Mutating a nanobody against a Nocardia DUF4351 domain-containing protein

The target is a DUF4351 domain-containing protein from Nocardia, possibly a single domain of it: MTAGTYEYKSEFARRYFNRGQAKGAAEGEAKALLKILRHRFDVPDTIADRVMECTDTQQLDAWTDRALDAETLDEVFGK

The starting nanobody, numbered sequentially along its chain: QVQLQESGGGLVQPGGSLRLSCAASGTISNIIYMGWYRQAPGKERELVASISSRGRTKYAESVEGRFTISRDNVKNTLYLQMNSLKPEDTAMYYCRDIVEDSWGQGTQVTVSS

Co-folded model of the target and the binder:
Amino acid sequence: MTAGTYEYKSEFARRYFNRGQAKGAAEGEAKALLKILRHRFDVPDTIADRVMECTDTQQLDAWTDRALDAETLDEVFGK
Amino acid sequence: QVQLQESGGGLVQPGGSLRLSCAASGTISNIIYMGWYRQAPGKERELVASISSRGRTKYAESVEGRFTISRDNVKNTLYLQMNSLKPEDTAMYYCRDIVEDSWGQGTQVTVSS
Repeated sequence: MTAGTYEYKSEFARRYFNRGQAKGAAEGEAKALLKILRHRFDVPDTIADRVMECTDTQQLDAWTDRALDAETLDEVFGK
Repeated sequence: QVQLQESGGGLVQPGGSLRLSCAASGTISNIIYMGWYRQAPGKERELVASISSRGRTKYAESVEGRFTISRDNVKNTLYLQMNSLKPEDTAMYYCRDIVEDSWGQGTQVTVSS
């Protein structure tokens, strides 16, 4: 489902969910993040698995924000 | 789902310039990552340039310094300024929403004397 009006981060999260779809929300958000990461970096399977296994949408939001600006893959997931 | 429509292609002489546009329509107003790709006859589709919603850009080595990608976030329009065009830039050019994996129909650029 696509919302008509979109604030960058909230529309991203809203695009992927509701309660019965909470797992689906995290899964959709993880897939989108992984597409960003693979566009920018060489993504090892271990990192891809870590992203896809994450169910915490706040964590996925933080990684997505960093994925847009980071210079290296490690910077996305580190401090 | 976002619909993408390219325009601005055409025939141009070597050394010339073109500006491609990609209008995004539908229900989405924010596109996180967009790019221009091209496909010459008999070749695979390749990335030409991409730009994130934060303005981070990436260019194919063959076009860096000659092409400039930009976006107008208010209009959800993606641009590709193509300067110093060469015959090897001849291709069908496609706009892509990289995250949603949506493609436009393409616009032909032909660089020939």

All structures here, and every gain, loss or tie in binding, were computed rather than measured.

1. Introducing Thr27Gln and Arg54Tyr was predicted to weaken binding greatly. Thr27 in CDR1 had no stable contact, but Arg54 in CDR2 had formed salt bridges with the target's Asp65 and Asp69, which neutral tyrosine cannot do. The variant could not be placed reliably, so lost charge pairing was only a plausible cause.

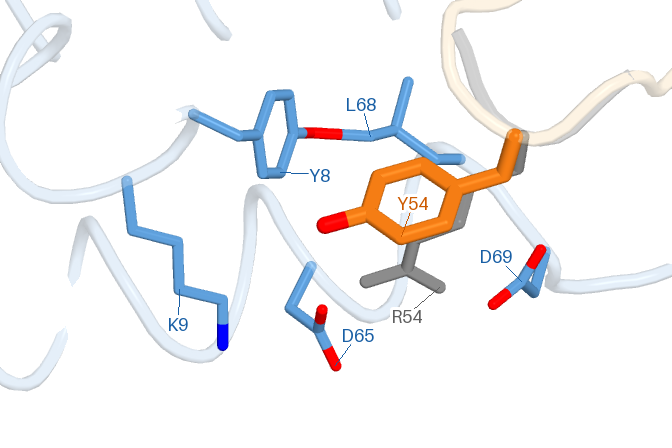
Arg54Tyr overlaid on the parent's pose near target Asp65, Leu68 and Asp69, with the old side chain gray, the new one orange and target residues blue. Here and below, any dashes link polar atoms that lie close in one sampled model; the description keeps to bonds found in a majority of the models.

2. Ser53Arg with Ile98Leu sharply reduced predicted affinity. Ser53 in CDR2 had only grazed the target's Leu68, while Ile98 in CDR3 had rested against its His39. No dependable complex emerged to show whether the bulky arginine or leucine's different branching was responsible.

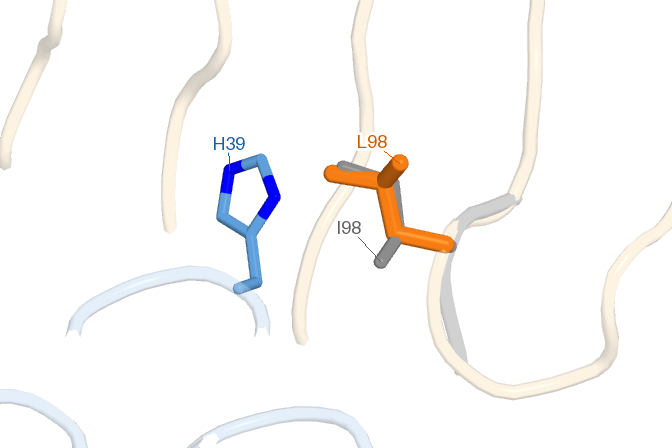
Ile98Leu overlaid on the parent's pose beside target His39.

3. Set against the parent, Ser29Tyr with Ile32Trp was far inferior in modelled binding. Both sit in CDR1, where Ser29 had no lasting contact and Ile32 had leaned on the target's Leu68. Two large rings may have crowded the loop, though the binding arrangement was too uncertain to tell.

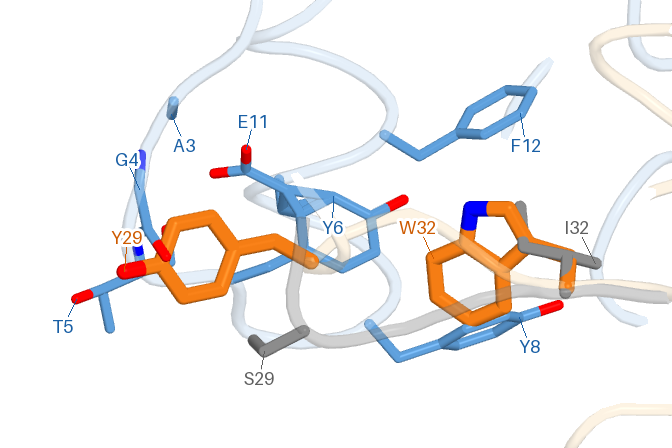
Ile32Trp and Ser29Tyr overlaid on the parent's pose near target Tyr6, Tyr8 and Phe12.

4. The Ser50Ile and Arg54Tyr variant showed poorer predicted binding and had no trustworthy pose. Ser50 in CDR2 had nestled against the target's His39 and hydrogen-bonded to it. Isoleucine lacks the necessary hydroxyl, so this pair removed that bonding group as well as the charge of Arg54.

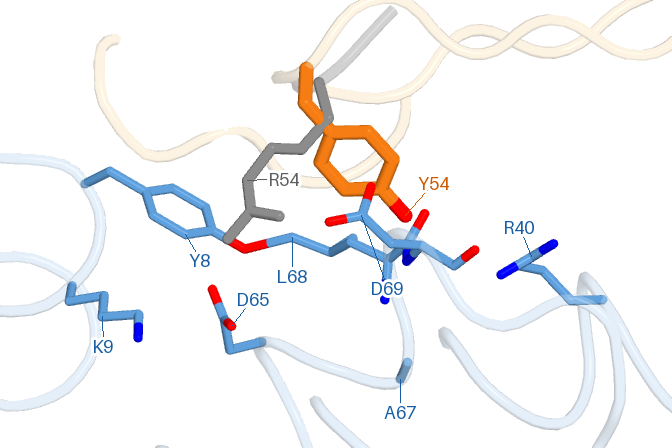
Arg54Tyr overlaid on the parent's pose near target Asp65, Leu68 and Asp69.

5. With Asn30Pro and Ser50Leu, binding was expected to fall steeply. Asn30 in CDR1 had merely brushed the target's Glu7. Proline restricts the backbone, and leucine cannot reproduce the hydrogen bond to target His39. Either could have mattered, and the model settled on no clear complex.

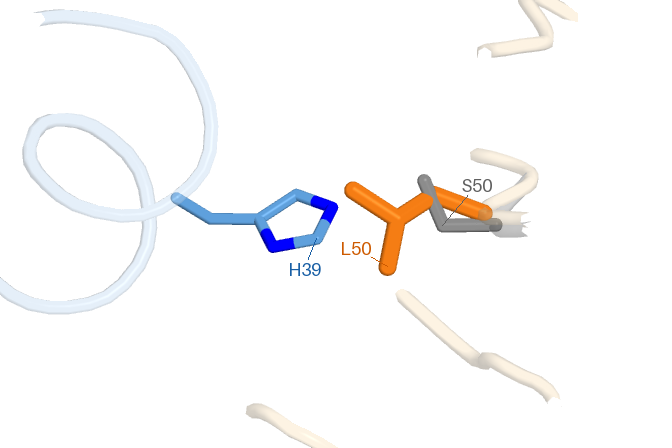
Ser50Leu overlaid on the parent's pose beside target His39.

6. Ile32Leu with Tyr33Ala cut computed affinity heavily. Ile32 had touched the target's Leu68, while neighboring Tyr33 had spanned its Ile36, His39, Arg40 and Leu68. Alanine probably left much of that surface uncovered, although no reliable structure confirmed this.

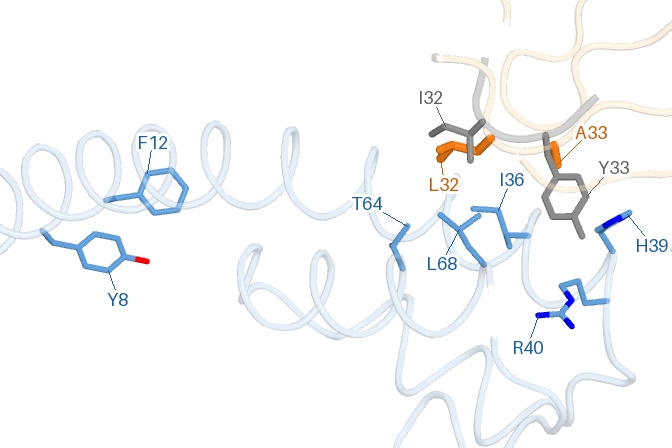
Ile32Leu and Tyr33Ala with target Ile36, His39, Arg40 and Leu68.

7. Tyr33Phe with Ser50Lys was far behind the parent in predicted binding, and its placement was unresolved. Phenylalanine kept the ring at binder position 33 but dropped the hydroxyl. Lysine put a long, positive side chain where a small serine had met the target's His39, arguably the more disruptive change.

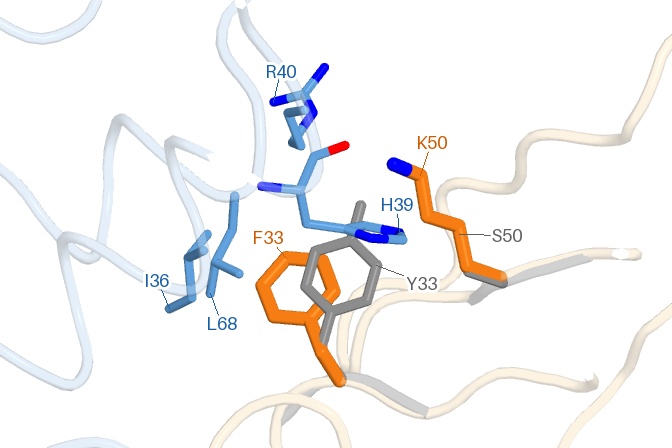
Tyr33Phe and Ser50Lys overlaid on the parent's pose near target Ile36, His39, Arg40 and Leu68.

8. Asn30Arg with Ser52Thr showed essentially unchanged predicted binding. Arg30 found no steady partner. In CDR2, Ser52 had scarcely reached the target's Leu68, whereas Thr52 lay against it and hydrogen-bonded to its backbone. Binder Tyr33 lost Leu68 but gained a hydrogen bond to target His39, and Arg56 gained a salt bridge to target Asp69. These shifts brought no net benefit, and the starting design remained the parent.

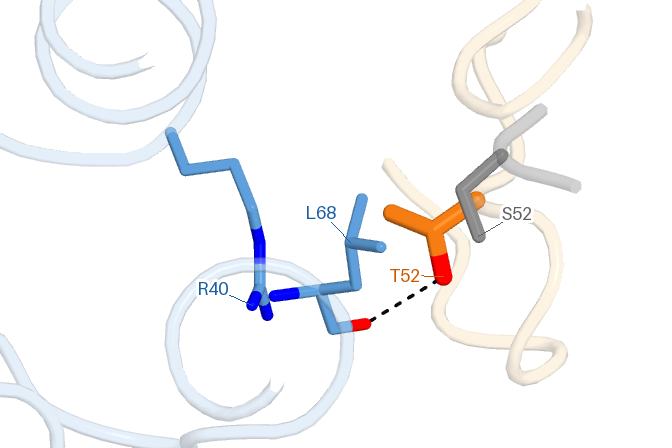
Ser52Thr with target Arg40 and Leu68.

9. Introducing Ile32Leu and Glu100Val was predicted to improve binding, and this variant became the parent. Leu32 kept the target's Leu68 and added its Ile36, extending the hydrophobic contact. In CDR3, Glu100 had only skimmed target Lys35, and Val100 made no stable contact. The pose also shifted: Ser52 bonded to the target's Leu68 backbone, Arg56 traded a salt bridge with Glu71 for one with Asp69, and Arg54 lost its bridge to Asp65. Neither mutation could be credited alone.

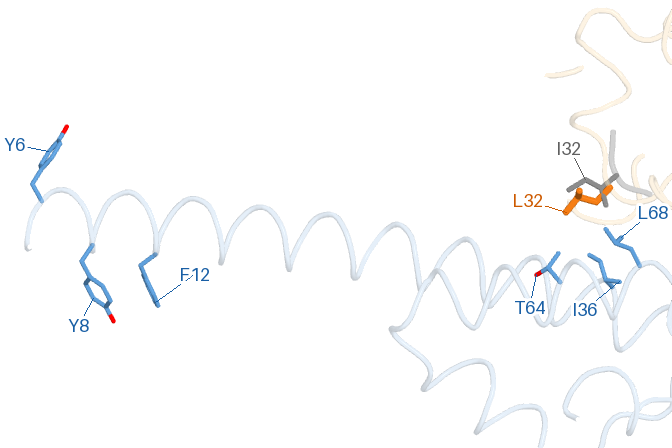
Ile32Leu with target Ile36, Thr64 and Leu68.

10. Ser53Ile with Lys58Gln lowered predicted affinity. Ile53 stayed as marginal to the target's Leu68 as serine had been. Lys58 in CDR2 had hydrogen-bonded to the backbone of target His39, which the shorter glutamine hardly reached. That loss may have outweighed the salt bridges regained by Arg54 and Arg56 with target Asp65 and Glu71.

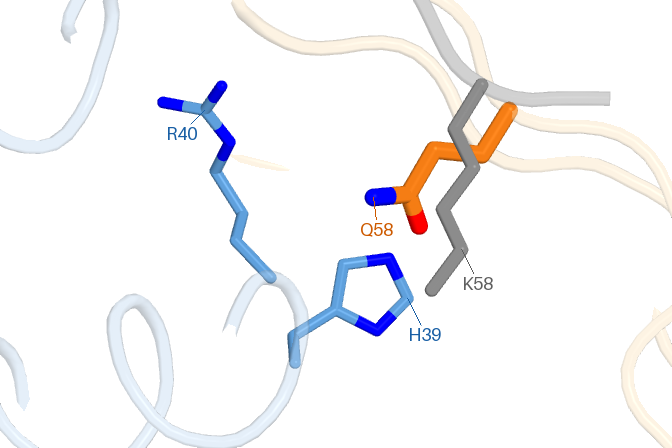
Lys58Gln with target His39 and Arg40.

11. Compared with the parent, Leu32Phe with Arg54Tyr was much worse in modelled binding. Leu32 had contacted the target's Ile36 and Leu68, and Arg54 its Leu68 and Asp69. No credible pose resulted. Every variant carrying Tyr54 had now fared badly, suggesting a poor match for this acidic patch, though it was never tested alone.

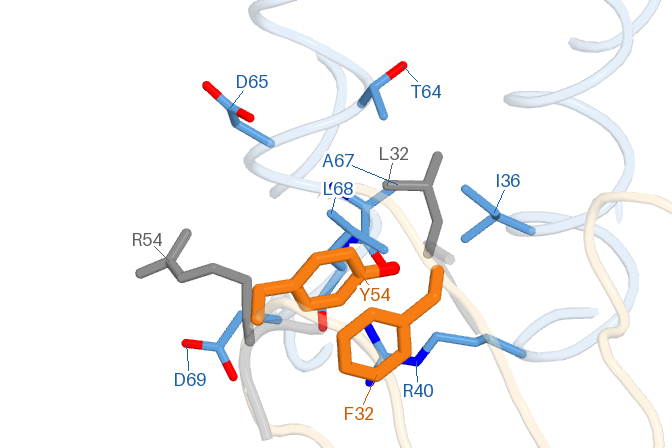
Arg54Tyr and Leu32Phe overlaid on the parent's pose near target Ile36, Asp65, Leu68 and Asp69.

12. Tyr33Ile with Ser52Thr showed better predicted binding, and both were carried forward. Of tyrosine's four target partners, Ile33 kept only His39, while Thr52 preserved serine's contact and backbone hydrogen bond with target Leu68. Arg54 regained a salt bridge to target Asp69, and in CDR3 Val99 regained a backbone hydrogen bond to target Lys35 as Asp101 lost its salt bridge there. A smaller residue 33 may have let the loops settle better, but the contacts did not clearly explain the gain.

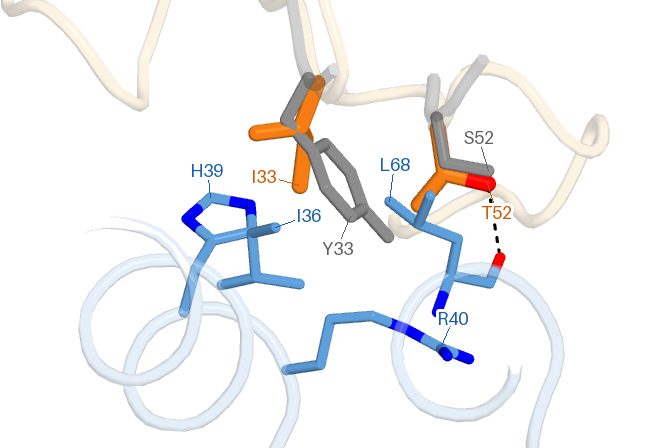
Tyr33Ile and Ser52Thr with target Ile36, His39, Arg40 and Leu68.

13. Adding Ser50Trp and Ser53Gly was predicted to weaken binding severely, and left the docking uncertain. Tryptophan probably needed more room than Ser50 had occupied beside the target's His39. Glycine gave up little contact with target Leu68 but could have loosened CDR2.

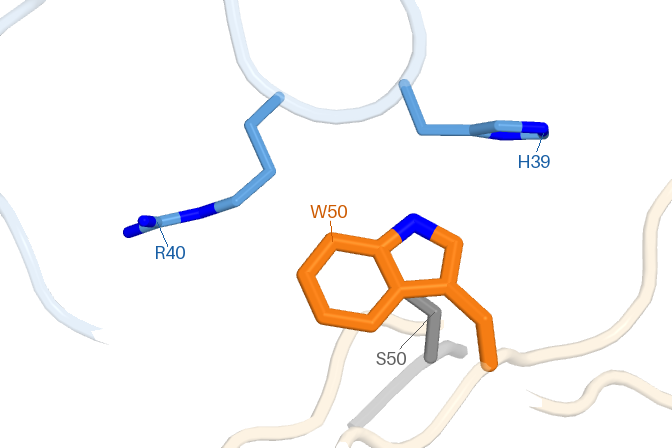
Ser50Trp with target His39 and Arg40.

14. Thr52Gly with Ile98Thr caused a large drop in computed affinity. Glycine removed the side chain that had engaged the target's Leu68, and threonine offered its His39 a smaller, more polar partner than isoleucine. Without a convincing pose, their effects could not be separated.

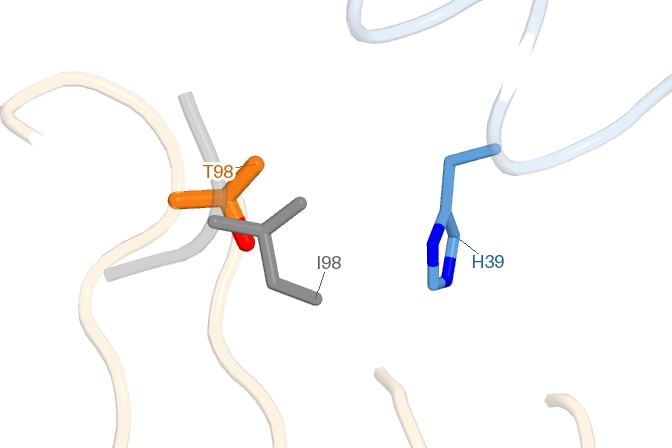
Ile98Thr overlaid on the parent's pose beside target His39.

15. Leu32Tyr with Arg56Lys surpassed the parent in predicted binding and replaced it. Tyr32 retained the target's Ile36 and Leu68 and also reached Thr64, while Ile33 picked up target Ile36. In CDR2, Lys56 kept the salt bridge to target Glu71 that arginine had in the parent, but lost the bridge and backbone hydrogen bond to Asp69. It still touched target Arg40, without the close approach of like charges. Wider coverage, less repulsion or both may have helped.

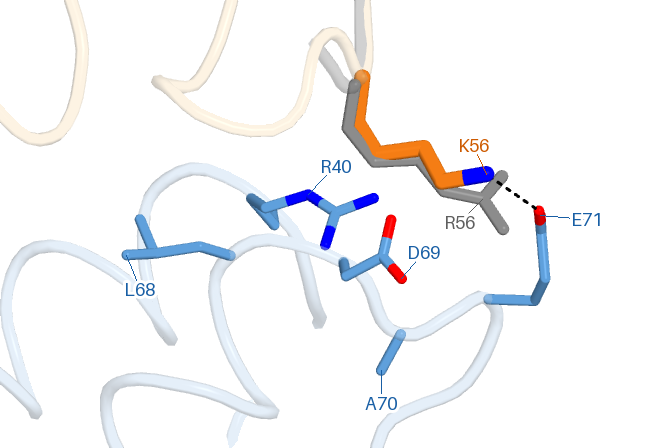
Arg56Lys with target Arg40, Asp69 and Glu71.

16. The Ser50Phe and Arg54Lys variant showed much poorer predicted binding, with no well-defined complex. Lysine kept the charge that had paired with the target's Asp69, though not arginine's broad bonding group. Phenylalanine, like every earlier substitute for Ser50, put more bulk beside target His39 and removed the hydroxyl.

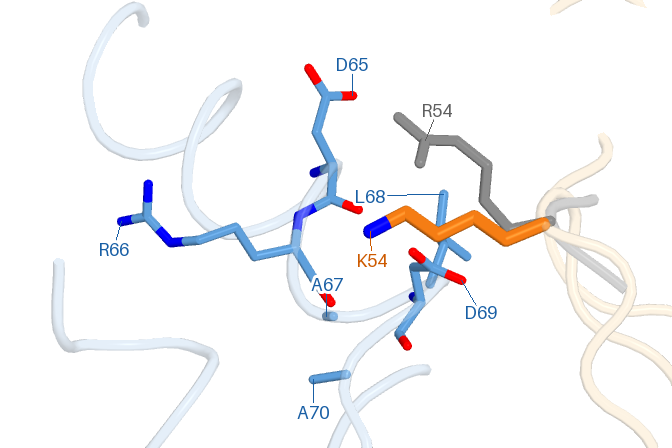
Arg54Lys overlaid on the parent's pose near target Asp65, Leu68 and Asp69.

17. With Tyr32Trp and Thr52Leu, binding was expected to weaken greatly. Trp32 reached the same three target residues as tyrosine. Leu52 touched the target's Arg40 and Leu68 but lost the backbone hydrogen bond. Ile98 also left target His39, and Lys56 came close to the like charge of target Arg40. A new salt bridge from Arg54 to target Asp65 apparently did not compensate.

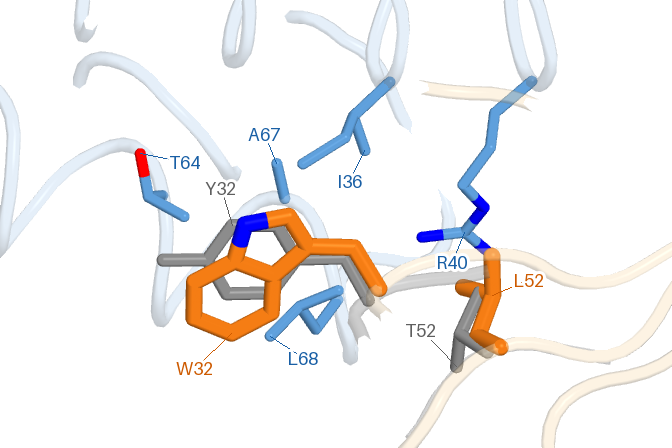
Tyr32Trp and Thr52Leu with target Ile36, Arg40, Thr64 and Leu68.

18. Thr52Asp with Ser53Thr substantially reduced predicted affinity. Ser53 had been peripheral, but Thr52 had hydrogen-bonded to the target's Leu68 backbone. Aspartate normally cannot donate such a bond and would bring charge against a hydrophobic side chain. This remained an inference, since the variant's position was unclear.

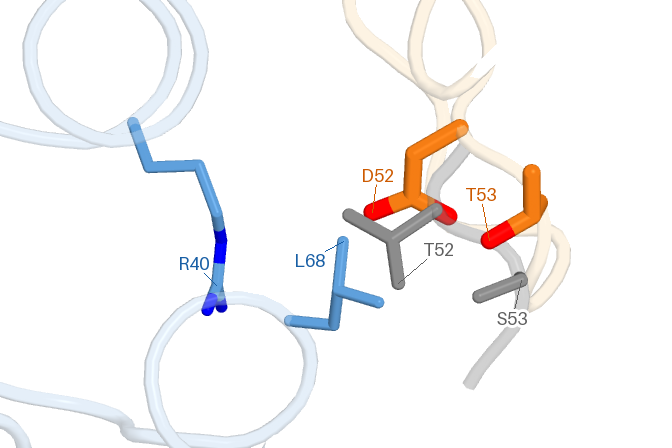
Thr52Asp and Ser53Thr with target Arg40 and Leu68.

19. Against the parent, Arg54Leu with Lys56Val was far inferior in modelled binding. Both new residues still touched the target, but the salt bridges to its Asp69 and Glu71 vanished. Tyr32 also lost all three target partners, while binder Ile31 gained only target Thr64. Hydrophobic contact seemed a poor substitute for charge pairing here.

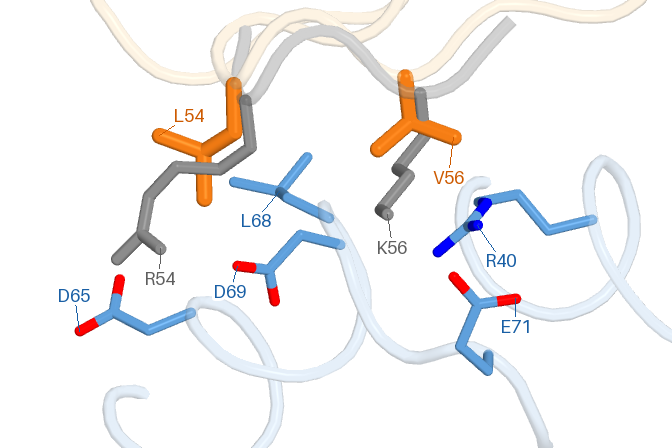
Lys56Val and Arg54Leu with target Arg40, Leu68, Asp69 and Glu71.

The best design came from round 15 and carried Ile32Tyr, Tyr33Ile, Ser52Thr, Arg56Lys and Glu100Val. It had a confidently modelled interface and far better predicted binding than the start: QVQLQESGGGLVQPGGSLRLSCAASGTISNIYIMGWYRQAPGKERELVASITSRGKTKYAESVEGRFTISRDNVKNTLYLQMNSLKPEDTAMYYCRDIVVDSWGQGTQVTVSS

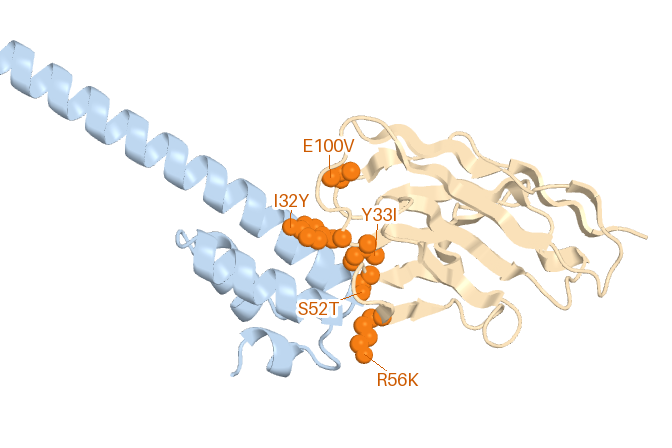
The final complex, with the target pale blue, the binder pale orange and side chains that differ from the start as orange spheres.

For this target, the predictions favor hydrophobic cover over its helical Ile36 and Leu68, with tyrosine at binder position 32 and isoleucine at 33. They favor surrounding the target's His39 with the binder's Ile33, framework Leu47, small hydrogen-bonding Ser50 and Ile98, while Lys58 bonds to its backbone and Val99 meets target Ala32, Lys35 and Ile36. Binder position 52 suits a small hydroxyl side chain that bonds to the target's Leu68 backbone. Positive residues at 54 and 56, best seen as arginine and lysine, suit the target's Asp69 and Glu71, provided they avoid crowding the charge of its Arg40.

The predictions disfavor bulk at binder position 50, tryptophan at 32, alanine at 33, losing the hydroxyl at 52 and neutral residues at 54 and 56. Since mutations always came in pairs, these preferences are inferred from patterns across rounds.